# Substitutions in a minibinder against a STAS/SEC14 domain-containing protein

The target is a STAS/SEC14 domain-containing protein from a Myxococcales bacterium.

Target sequence: MPSPSELDSLLDHPWILRTYAPVYVMRFPAEPDDATLDAFCAARERWAQRARFSCAWVCDMSQLRTMPSAKQRRMFAEHLGRFEPHDVAWNHGSAIVAPNAVIKGALTAVFWMAPPKFPNQAFGSFDDALAWAKAQLAAPMSERAAG

Starting binder sequence: MDSARELVLELIKGIKSGNTEFAEKTFAELLIVFDDDEFVSELFKILIKYLDNGGGESYEEVVKKARELVEKFEKKKQ

Computed backbone of the complex, before any changes:
């Protein structure tokens, strides 16, 4: 079974921070473009084929300055559907950094298309989100089913 | 339609009052009802400007801009 560090090259993407692995950060830019989003989804899906260890994620939307297009929201929702087996098996929780209700609502619309099968919670700051994700990872998944 | 205009106004009211859960769900609903990237992009810009600096524009100014945007979108759909 590969260790987290042995799989780091599969997550080599500008939107992914591995600093806190096995708590991973996806940090979206101000204006996500289609090609970079597609590469992000592909990188995560390739990583998921081999990553067989407990993890948690921080979805950092704090830099977002444009609304992702309907196409982009659908691309991400479809990616979440394909990623779901990995989330079910290994994701202790996904913390969402959404500084306001409008940005959080954008993700909520995605979640209506691809309902999460993992604990999730929104936070106004990265530090709070990271702390929550670390705490989720430290406990058994069955005790963390409620987000 | 009436529900679309009402949703936009209720969203802005929810933001002003600090009802963040209501505002979140209302915006998500708008994204489904107004599946038009131009409308959604322009609405997002109006709302983010209002949110970013504690209401850089007054509530009345934001409501006026939002109503004008809804009217523009409704004419586009005719």
């Amino acid at each position: 079974m590969p260790s987290p560090s042995e799989l780091d090259s599969l997550l080599d993407h500008p939107w992914i921070l591995r600093t806190y692995a096995p708590v991973y950060v996806m940090r979206f830019p101000a204006e996500p473009d289609d090609a970079t989003l597609d590469a992000f989804c592909a990188a995560r899906e390739r990583w998921a084929q081999r990553a067989r260890f407990s993890c948690a994620w921080v979805c950092d939307m704090s830099q977002l300055r444009t609304m992702p297009s309907a196409k982009q929201r659908r691309m991400f929702a479809e990616h979440l559907g394909r990623f779901e087996p990995h989330d079910v098996a290994w994701n202790h929780g996904s913390a969402i950094v959404a500084p306001n209700a409008v940005i959080k609502g954008a993700l909520t619309a995605v979640f209506w298309m691809a309902p999460p099968k993992f604990p999730n919670q929104a936070f106004g700051s990265f530090d709070d989100a990271l702390a929550w994700a670390k705490a989720q990872l430290a406990a058994p998944m069955s005790e963390r089913a409620a987000g | 339609m009436d529900s679309a205009r009402e949703l936009v106004l209720e969203l802005i009211k929810g933001i002003k009052s600090g009802n963040t859960e209501f505002a979140e769900k209302t915006f998500a609903e708008l994204l489904i009802v107004f599946d038009d990237d131009e409308f959604v992009s322009e609405l997002f810009k109006i709302l983010i400007k209002y949110l970013d600096n504690g209401g850089g524009e007054s509530y009345e100014e934001v409501v006026k801009k939002a109503r004008e945007l809804v009217e523009k979108f409704e004419k586009k759909k005719q």

All structures and effects reported here come from computational prediction, and none is measured.

1. The first candidate carries L31D, and predicted affinity decreases sharply. In the starting design, L31 on binder helix 2 packs against the target's M67, R73, A106 and A109. Aspartate gives up this packing for a salt bridge with R73, and the binder's D37 also pairs with that arginine. The new ion pairs apparently cannot compensate for replacing leucine with a short, charged side chain on a largely nonpolar patch. The starting design remains the parent, the best design so far and the basis for the next candidate.

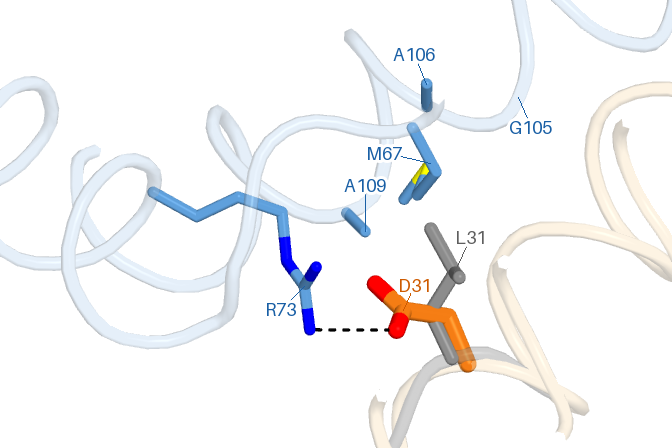
L31D near the target's M67, R73, A106 and A109, with the old side chain in gray, the new one in orange and target residues in blue. Each close-up shows one of several predicted models, with close polar atoms joined by dashes; a bond that most other predictions lack is treated as absent in the text.

2. E24L gives a large predicted loss. The parent's E24, on helix 2, lies against the target's A101, K104 and T108, forming a salt bridge with the lysine and a hydrogen bond with the threonine. The leucine side chain can make neither bond, and the candidate has no reliably modelled binding arrangement. This suggests that the position needs a polar partner for the target, and E24 stays.

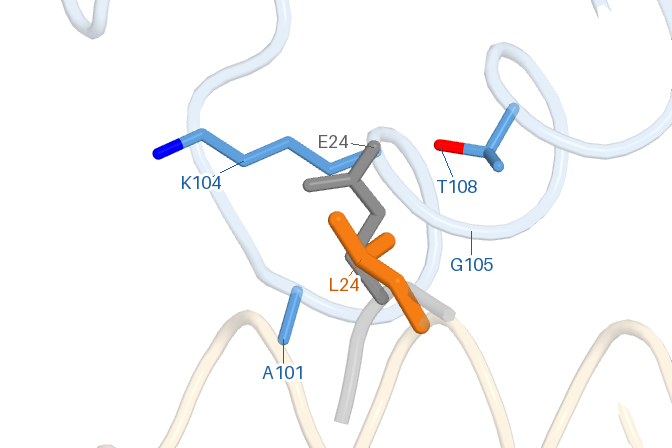
E24L beside the target's A101, K104, G105 and T108.

3. With T20D, predicted affinity increases. T20 on helix 2 only grazes the target's A101, whereas aspartate packs against it. Elsewhere, the binder's F27 gains contact with the target's A106, and the salt bridge between the binder's D52 and the target's R65 disappears. Slightly closer seating of helix 2 may account for the gain, since the new carboxylate forms no ion pair with the target. This candidate becomes the parent.

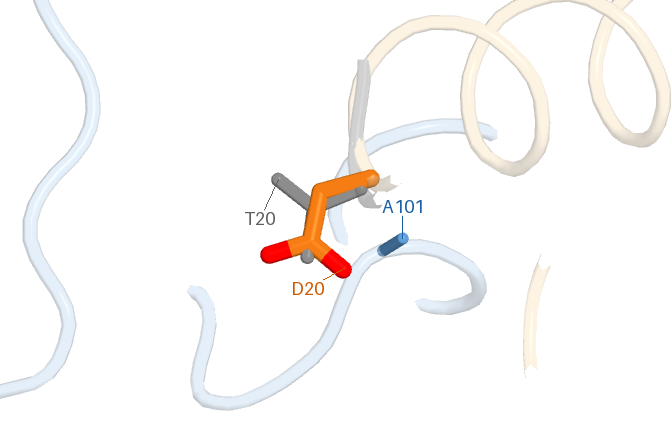
T20D next to the target's A101.

4. Combining A23S with L47Y produces a large predicted loss. Position 23 on helix 2 brushes the target's A101 as either alanine or serine. On helix 3, tyrosine keeps the contact of L47 with the target's V102 and reaches N100 as well. However, the binder's F27 loses the target's G105 and A106, and its I48 loses I103. The bulkier ring may displace neighboring side chains, but the effects of the two substitutions cannot be separated. Neither is retained.

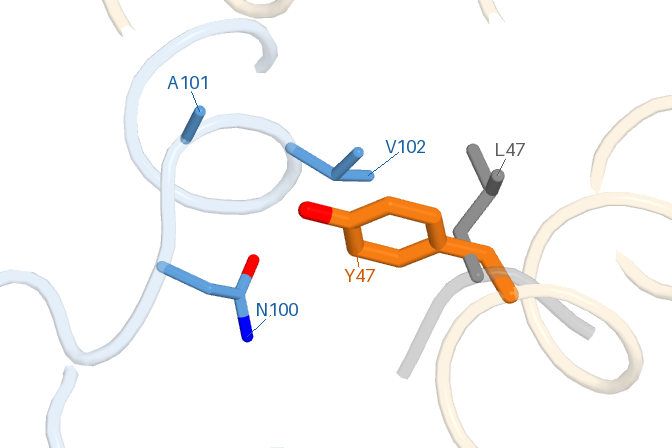
L47Y with the target's N100, A101 and V102.

5. The next candidate, L31E, shows a steep decrease in predicted affinity. The parent's leucine covers the target's M67, A106 and A109, while the glutamate variant cannot be placed on the target with confidence. Glutamate is longer than aspartate, yet both acids fare poorly here. The likely common cause is the cost of burying a carboxylate against methionine and alanine side chains. The parent keeps L31.

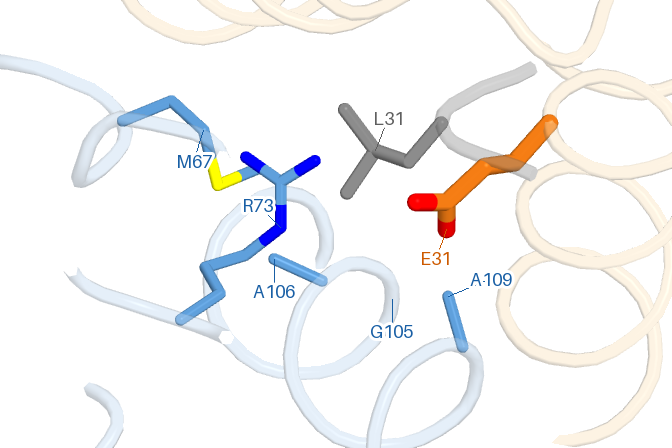
L31E among the target's M67, R73, G105, A106 and A109.

6. E24D decreases predicted affinity. Aspartate preserves the salt bridge with the target's K104 and the hydrogen bond with T108, but lacks the packing that glutamate has on G105. The binder's F27 and L31 also lose the target's A106 and A109, respectively. A side chain shorter by one methylene may keep its polar bonds only by shifting helix 2. Together with the larger predicted loss for leucine, this suggests that both polarity and reach matter, and E24 is kept.

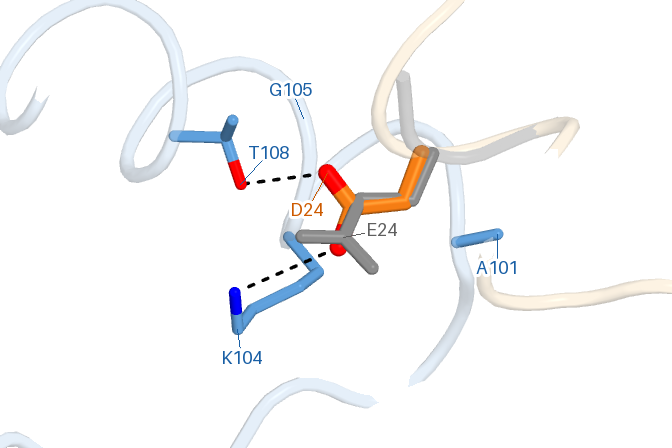
E24D beside the target's A101, K104, G105 and T108.

7. For F27K, the result is a large predicted loss. F27 projects from helix 2 onto the target's M67, V102, G105 and A106, where the small glycine and alanine leave room for a ring. With lysine, the prediction yields no dependable complex. A flexible, charged side chain is probably a poor match for this nonpolar surface, and the parent is unchanged.

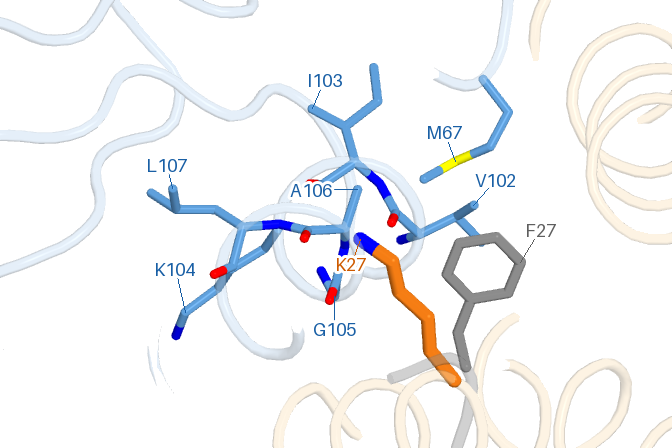
F27K laid onto the parent's pose, with the target's M67 and V102 through L107.

8. F27L together with L51S decreases predicted affinity substantially. Leucine at position 27 still touches the target's V102 and G105 but no longer reaches M67 or A106. On helix 3, L51 contacts the target's N100 and V102, and serine retains only N100. The binder's E24, A28 and L31 also lose some packing. Both substitutions reduce nonpolar bulk, so either could contribute, and neither is carried forward.

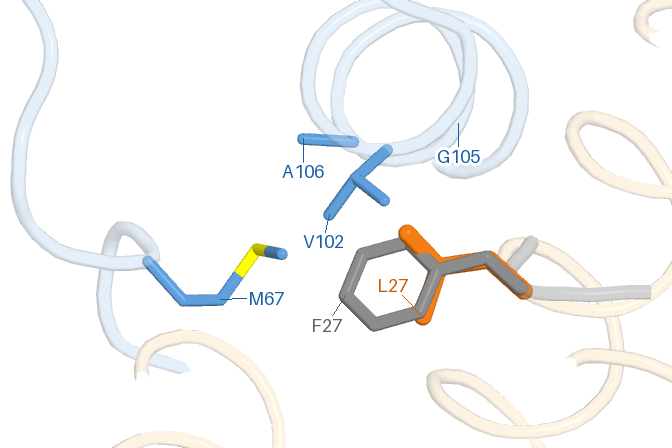
F27L facing the target's M67, V102, G105 and A106.

9. F27L alone also gives a large predicted loss. Contact with the target's M67 and A106 is again missing, and the binder's A28 and I48 lose the target's G105 and I103, respectively. A new salt bridge between the binder's D35 and the target's R74 does not make up the difference. This substitution is therefore enough for a large loss without L51S. Hydrophobicity alone seems insufficient at position 27, where the broad phenyl ring spans more of the surface, and F27 stays.

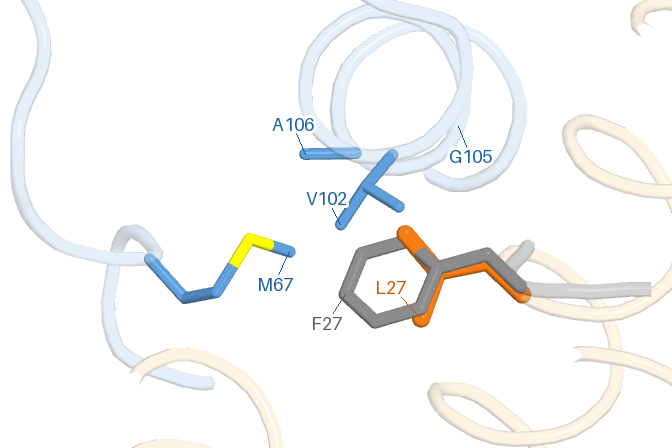
The single substitution F27L with the target's M67, V102, G105 and A106.

10. Predicted affinity decreases when K25E and V40I are introduced together. Position 25 on helix 2 makes only glancing contact with the target's W112 in either form, and position 40 on helix 3 stays against the target's M67. The differences appear elsewhere, as the binder's F27 loses the target's A106 and its I48 loses I103. Crowding by isoleucine and the charge reversal are both possible causes, which this candidate cannot distinguish. The parent stands.

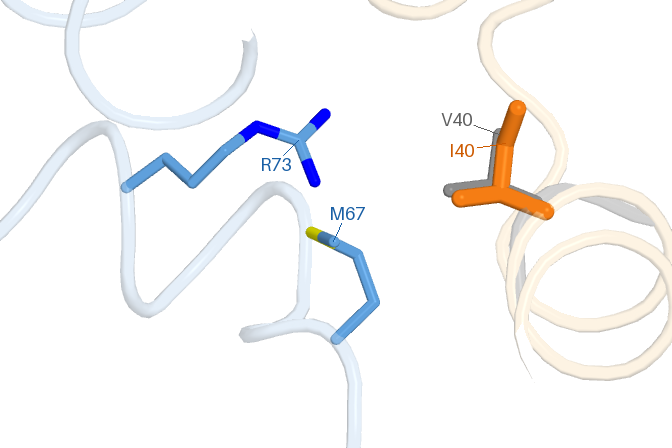
V40I near the target's M67 and R73.

11. The pair E29K and I48M gives a predicted gain. Position 29 on helix 2 remains at the fringe of the target's W112, and methionine at position 48 on helix 3 packs on the target's I103, as isoleucine does. The unchanged contacts do not explain the result. Flexible, unbranched methionine might fit better, or the charge reversal might help, but neither substitution is tested alone. Both pass into the new parent.

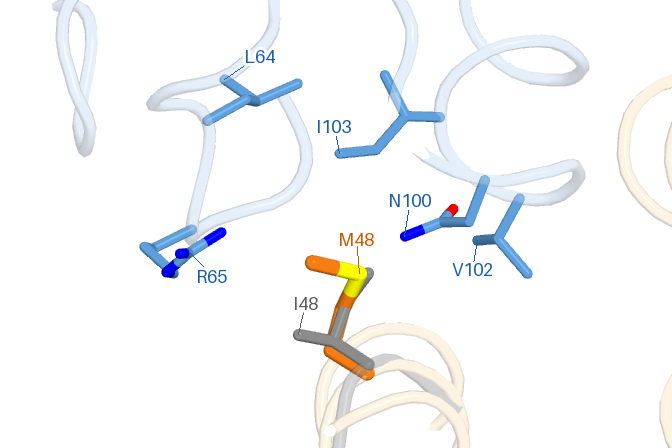
I48M with the target's L64, R65, N100, V102 and I103.

12. L51A leads to a predicted loss. Leucine on helix 3 touches the target's N100 and V102, while alanine, like serine in candidate 8, reaches only N100. With no other contact changing, the loss probably reflects reduced nonpolar cover over V102. L51 is retained.

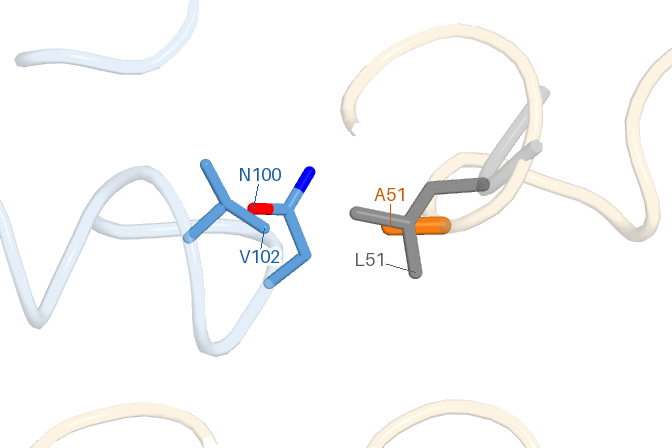
L51A opposite the target's N100 and V102.

13. I32S leaves predicted affinity essentially unchanged. I32 on helix 2 rests on the target's W112, whereas serine has only marginal contact with W112 and A109. This packing appears to contribute little, perhaps because it lies at the rim of the interface, where a small polar group can stay hydrated. The parent is kept.

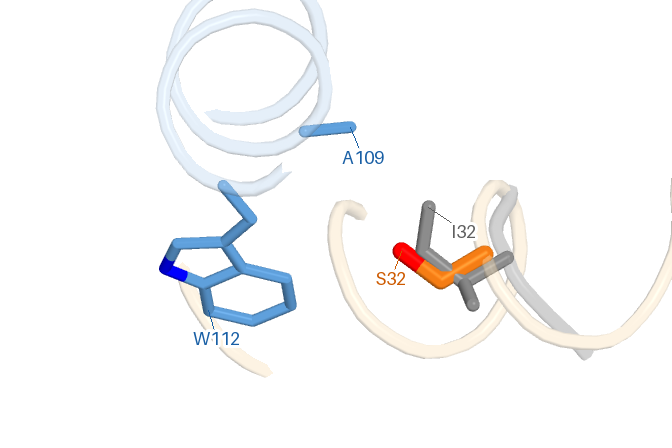
I32S beside the target's A109 and W112.

14. With K25I and K45D, predicted affinity holds about level. K25 only skims the target's T108 and W112, while isoleucine packs on W112, as the binder's K29 now does too. On helix 3, K45 has no persistent target contact, and aspartate approaches the target's R65 without forming a salt bridge. These peripheral changes may each be small or may offset one another. Neither is adopted.

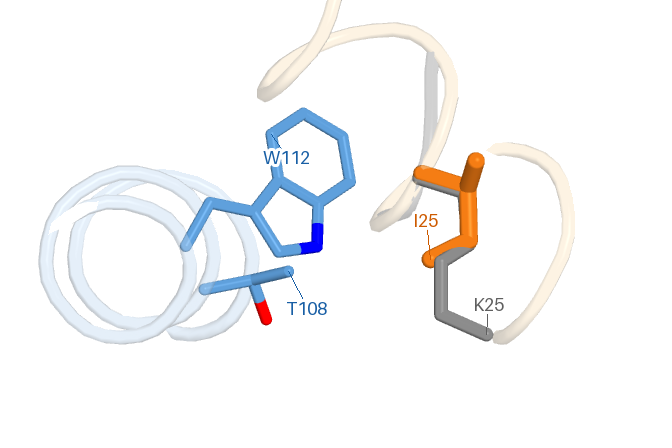
K25I near the target's T108 and W112.

15. L47K causes a large decrease in predicted affinity. The parent's L47 on helix 3 lies against the target's V102, and no confident binding mode emerges with lysine. The binder's F27, F44 and L51 surround the same valine, so the substitution probably puts a charge into a shared hydrophobic cluster. It could also disturb packing between the binder's own helices. L47 stays.

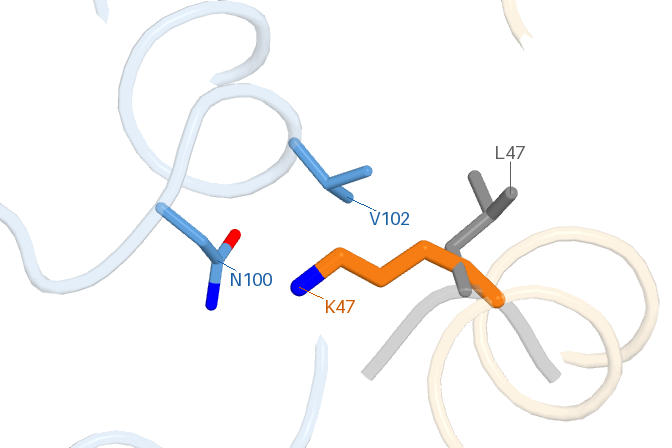
L47K with the target's N100 and V102.

16. K25I on its own has no appreciable effect on predicted affinity. As in candidate 14, the binder's I25 and K29 both pack on the target's W112. The similar outcome implies that K45D is also close to neutral in that pair. Since neither adding contact here nor removing it with I32S matters much, extra cover on W112 seems to be of little value. The parent is unchanged.

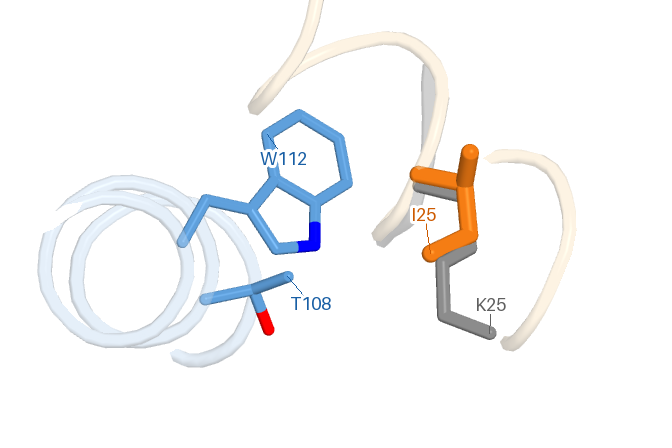
The single substitution K25I with the target's T108 and W112.

17. D52E yields neither a predicted gain nor a predicted loss. This binder loop position has no lasting target contact as either aspartate or glutamate. The longer side chain does not restore the starting design's salt bridge with the target's R65, consistent with a position that mostly faces solvent. D52 is kept.

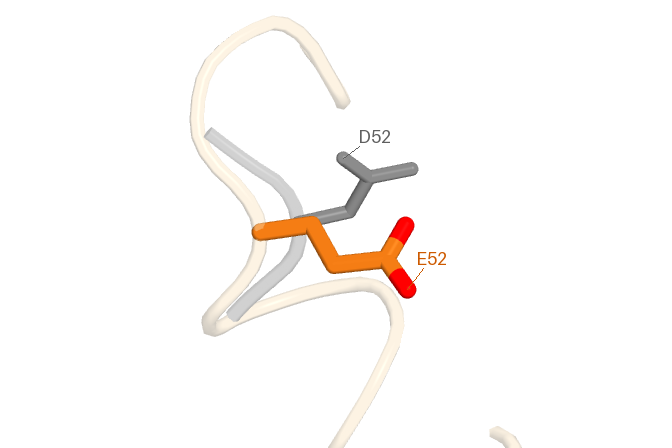
D52E, with no target residue close enough to be drawn.

18. Combining K25I with L51A decreases predicted affinity. The binder's I25 and K29 pack on the target's W112, and its D20 packs on A101, but position 51 again loses the target's V102. Because K25I alone is neutral and L51A alone gives a predicted loss, the alanine is the likely cause. Added contact at the rim does not appear to replace packing on V102, and the parent stands.

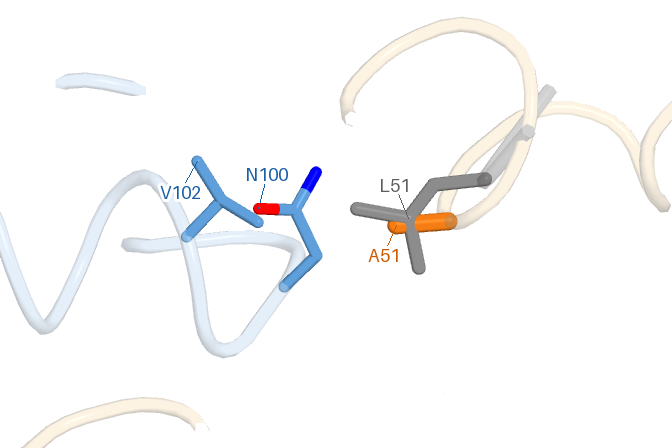
L51A facing the target's N100 and V102.

The best design overall is candidate 11, which carries T20D, E29K and I48M. Its predicted affinity is much higher than that of the starting design, and its interface is modelled with confidence.

Final binder sequence: MDSARELVLELIKGIKSGNDEFAEKTFAKLLIVFDDDEFVSELFKILMKYLDNGGGESYEEVVKKARELVEKFEKKKQ

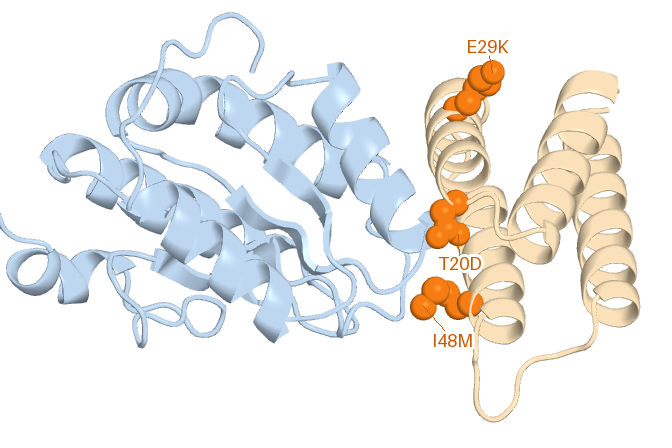
The final complex, with the target in pale blue, the binder in pale orange and the side chains that differ from the start as orange spheres.

The predictions favor a binder that covers the target's nonpolar surface at M67, V102, I103, G105, A106 and A109 with closely fitted hydrophobic side chains. On binder helix 2, they favor phenylalanine at position 27, where even leucine falls far short, and leucine at 31. On helix 3, they favor leucine at 47 and 51, both against the target's V102. Beside this patch, binder position 24 does best with glutamate, which hydrogen bonds to the target's T108 while packing on K104 and G105. The binder's A28, V40 and F44 complete the nonpolar face, and its D37 hydrogen bonds to the backbone of the target's A70, although none of these four is varied alone.

Aspartate is favored at binder position 20, and K29 and M48 are supported only as a pair. The predictions disfavor the charged side chains tried at 27, 31 and 47, even when a salt bridge forms, as well as smaller side chains at 27 and 51 and a shorter or nonpolar one at 24. Binder positions 32, 45 and 52 appear tolerant, as does 25 toward isoleucine, and further packing on the target's W112 brings no predicted gain.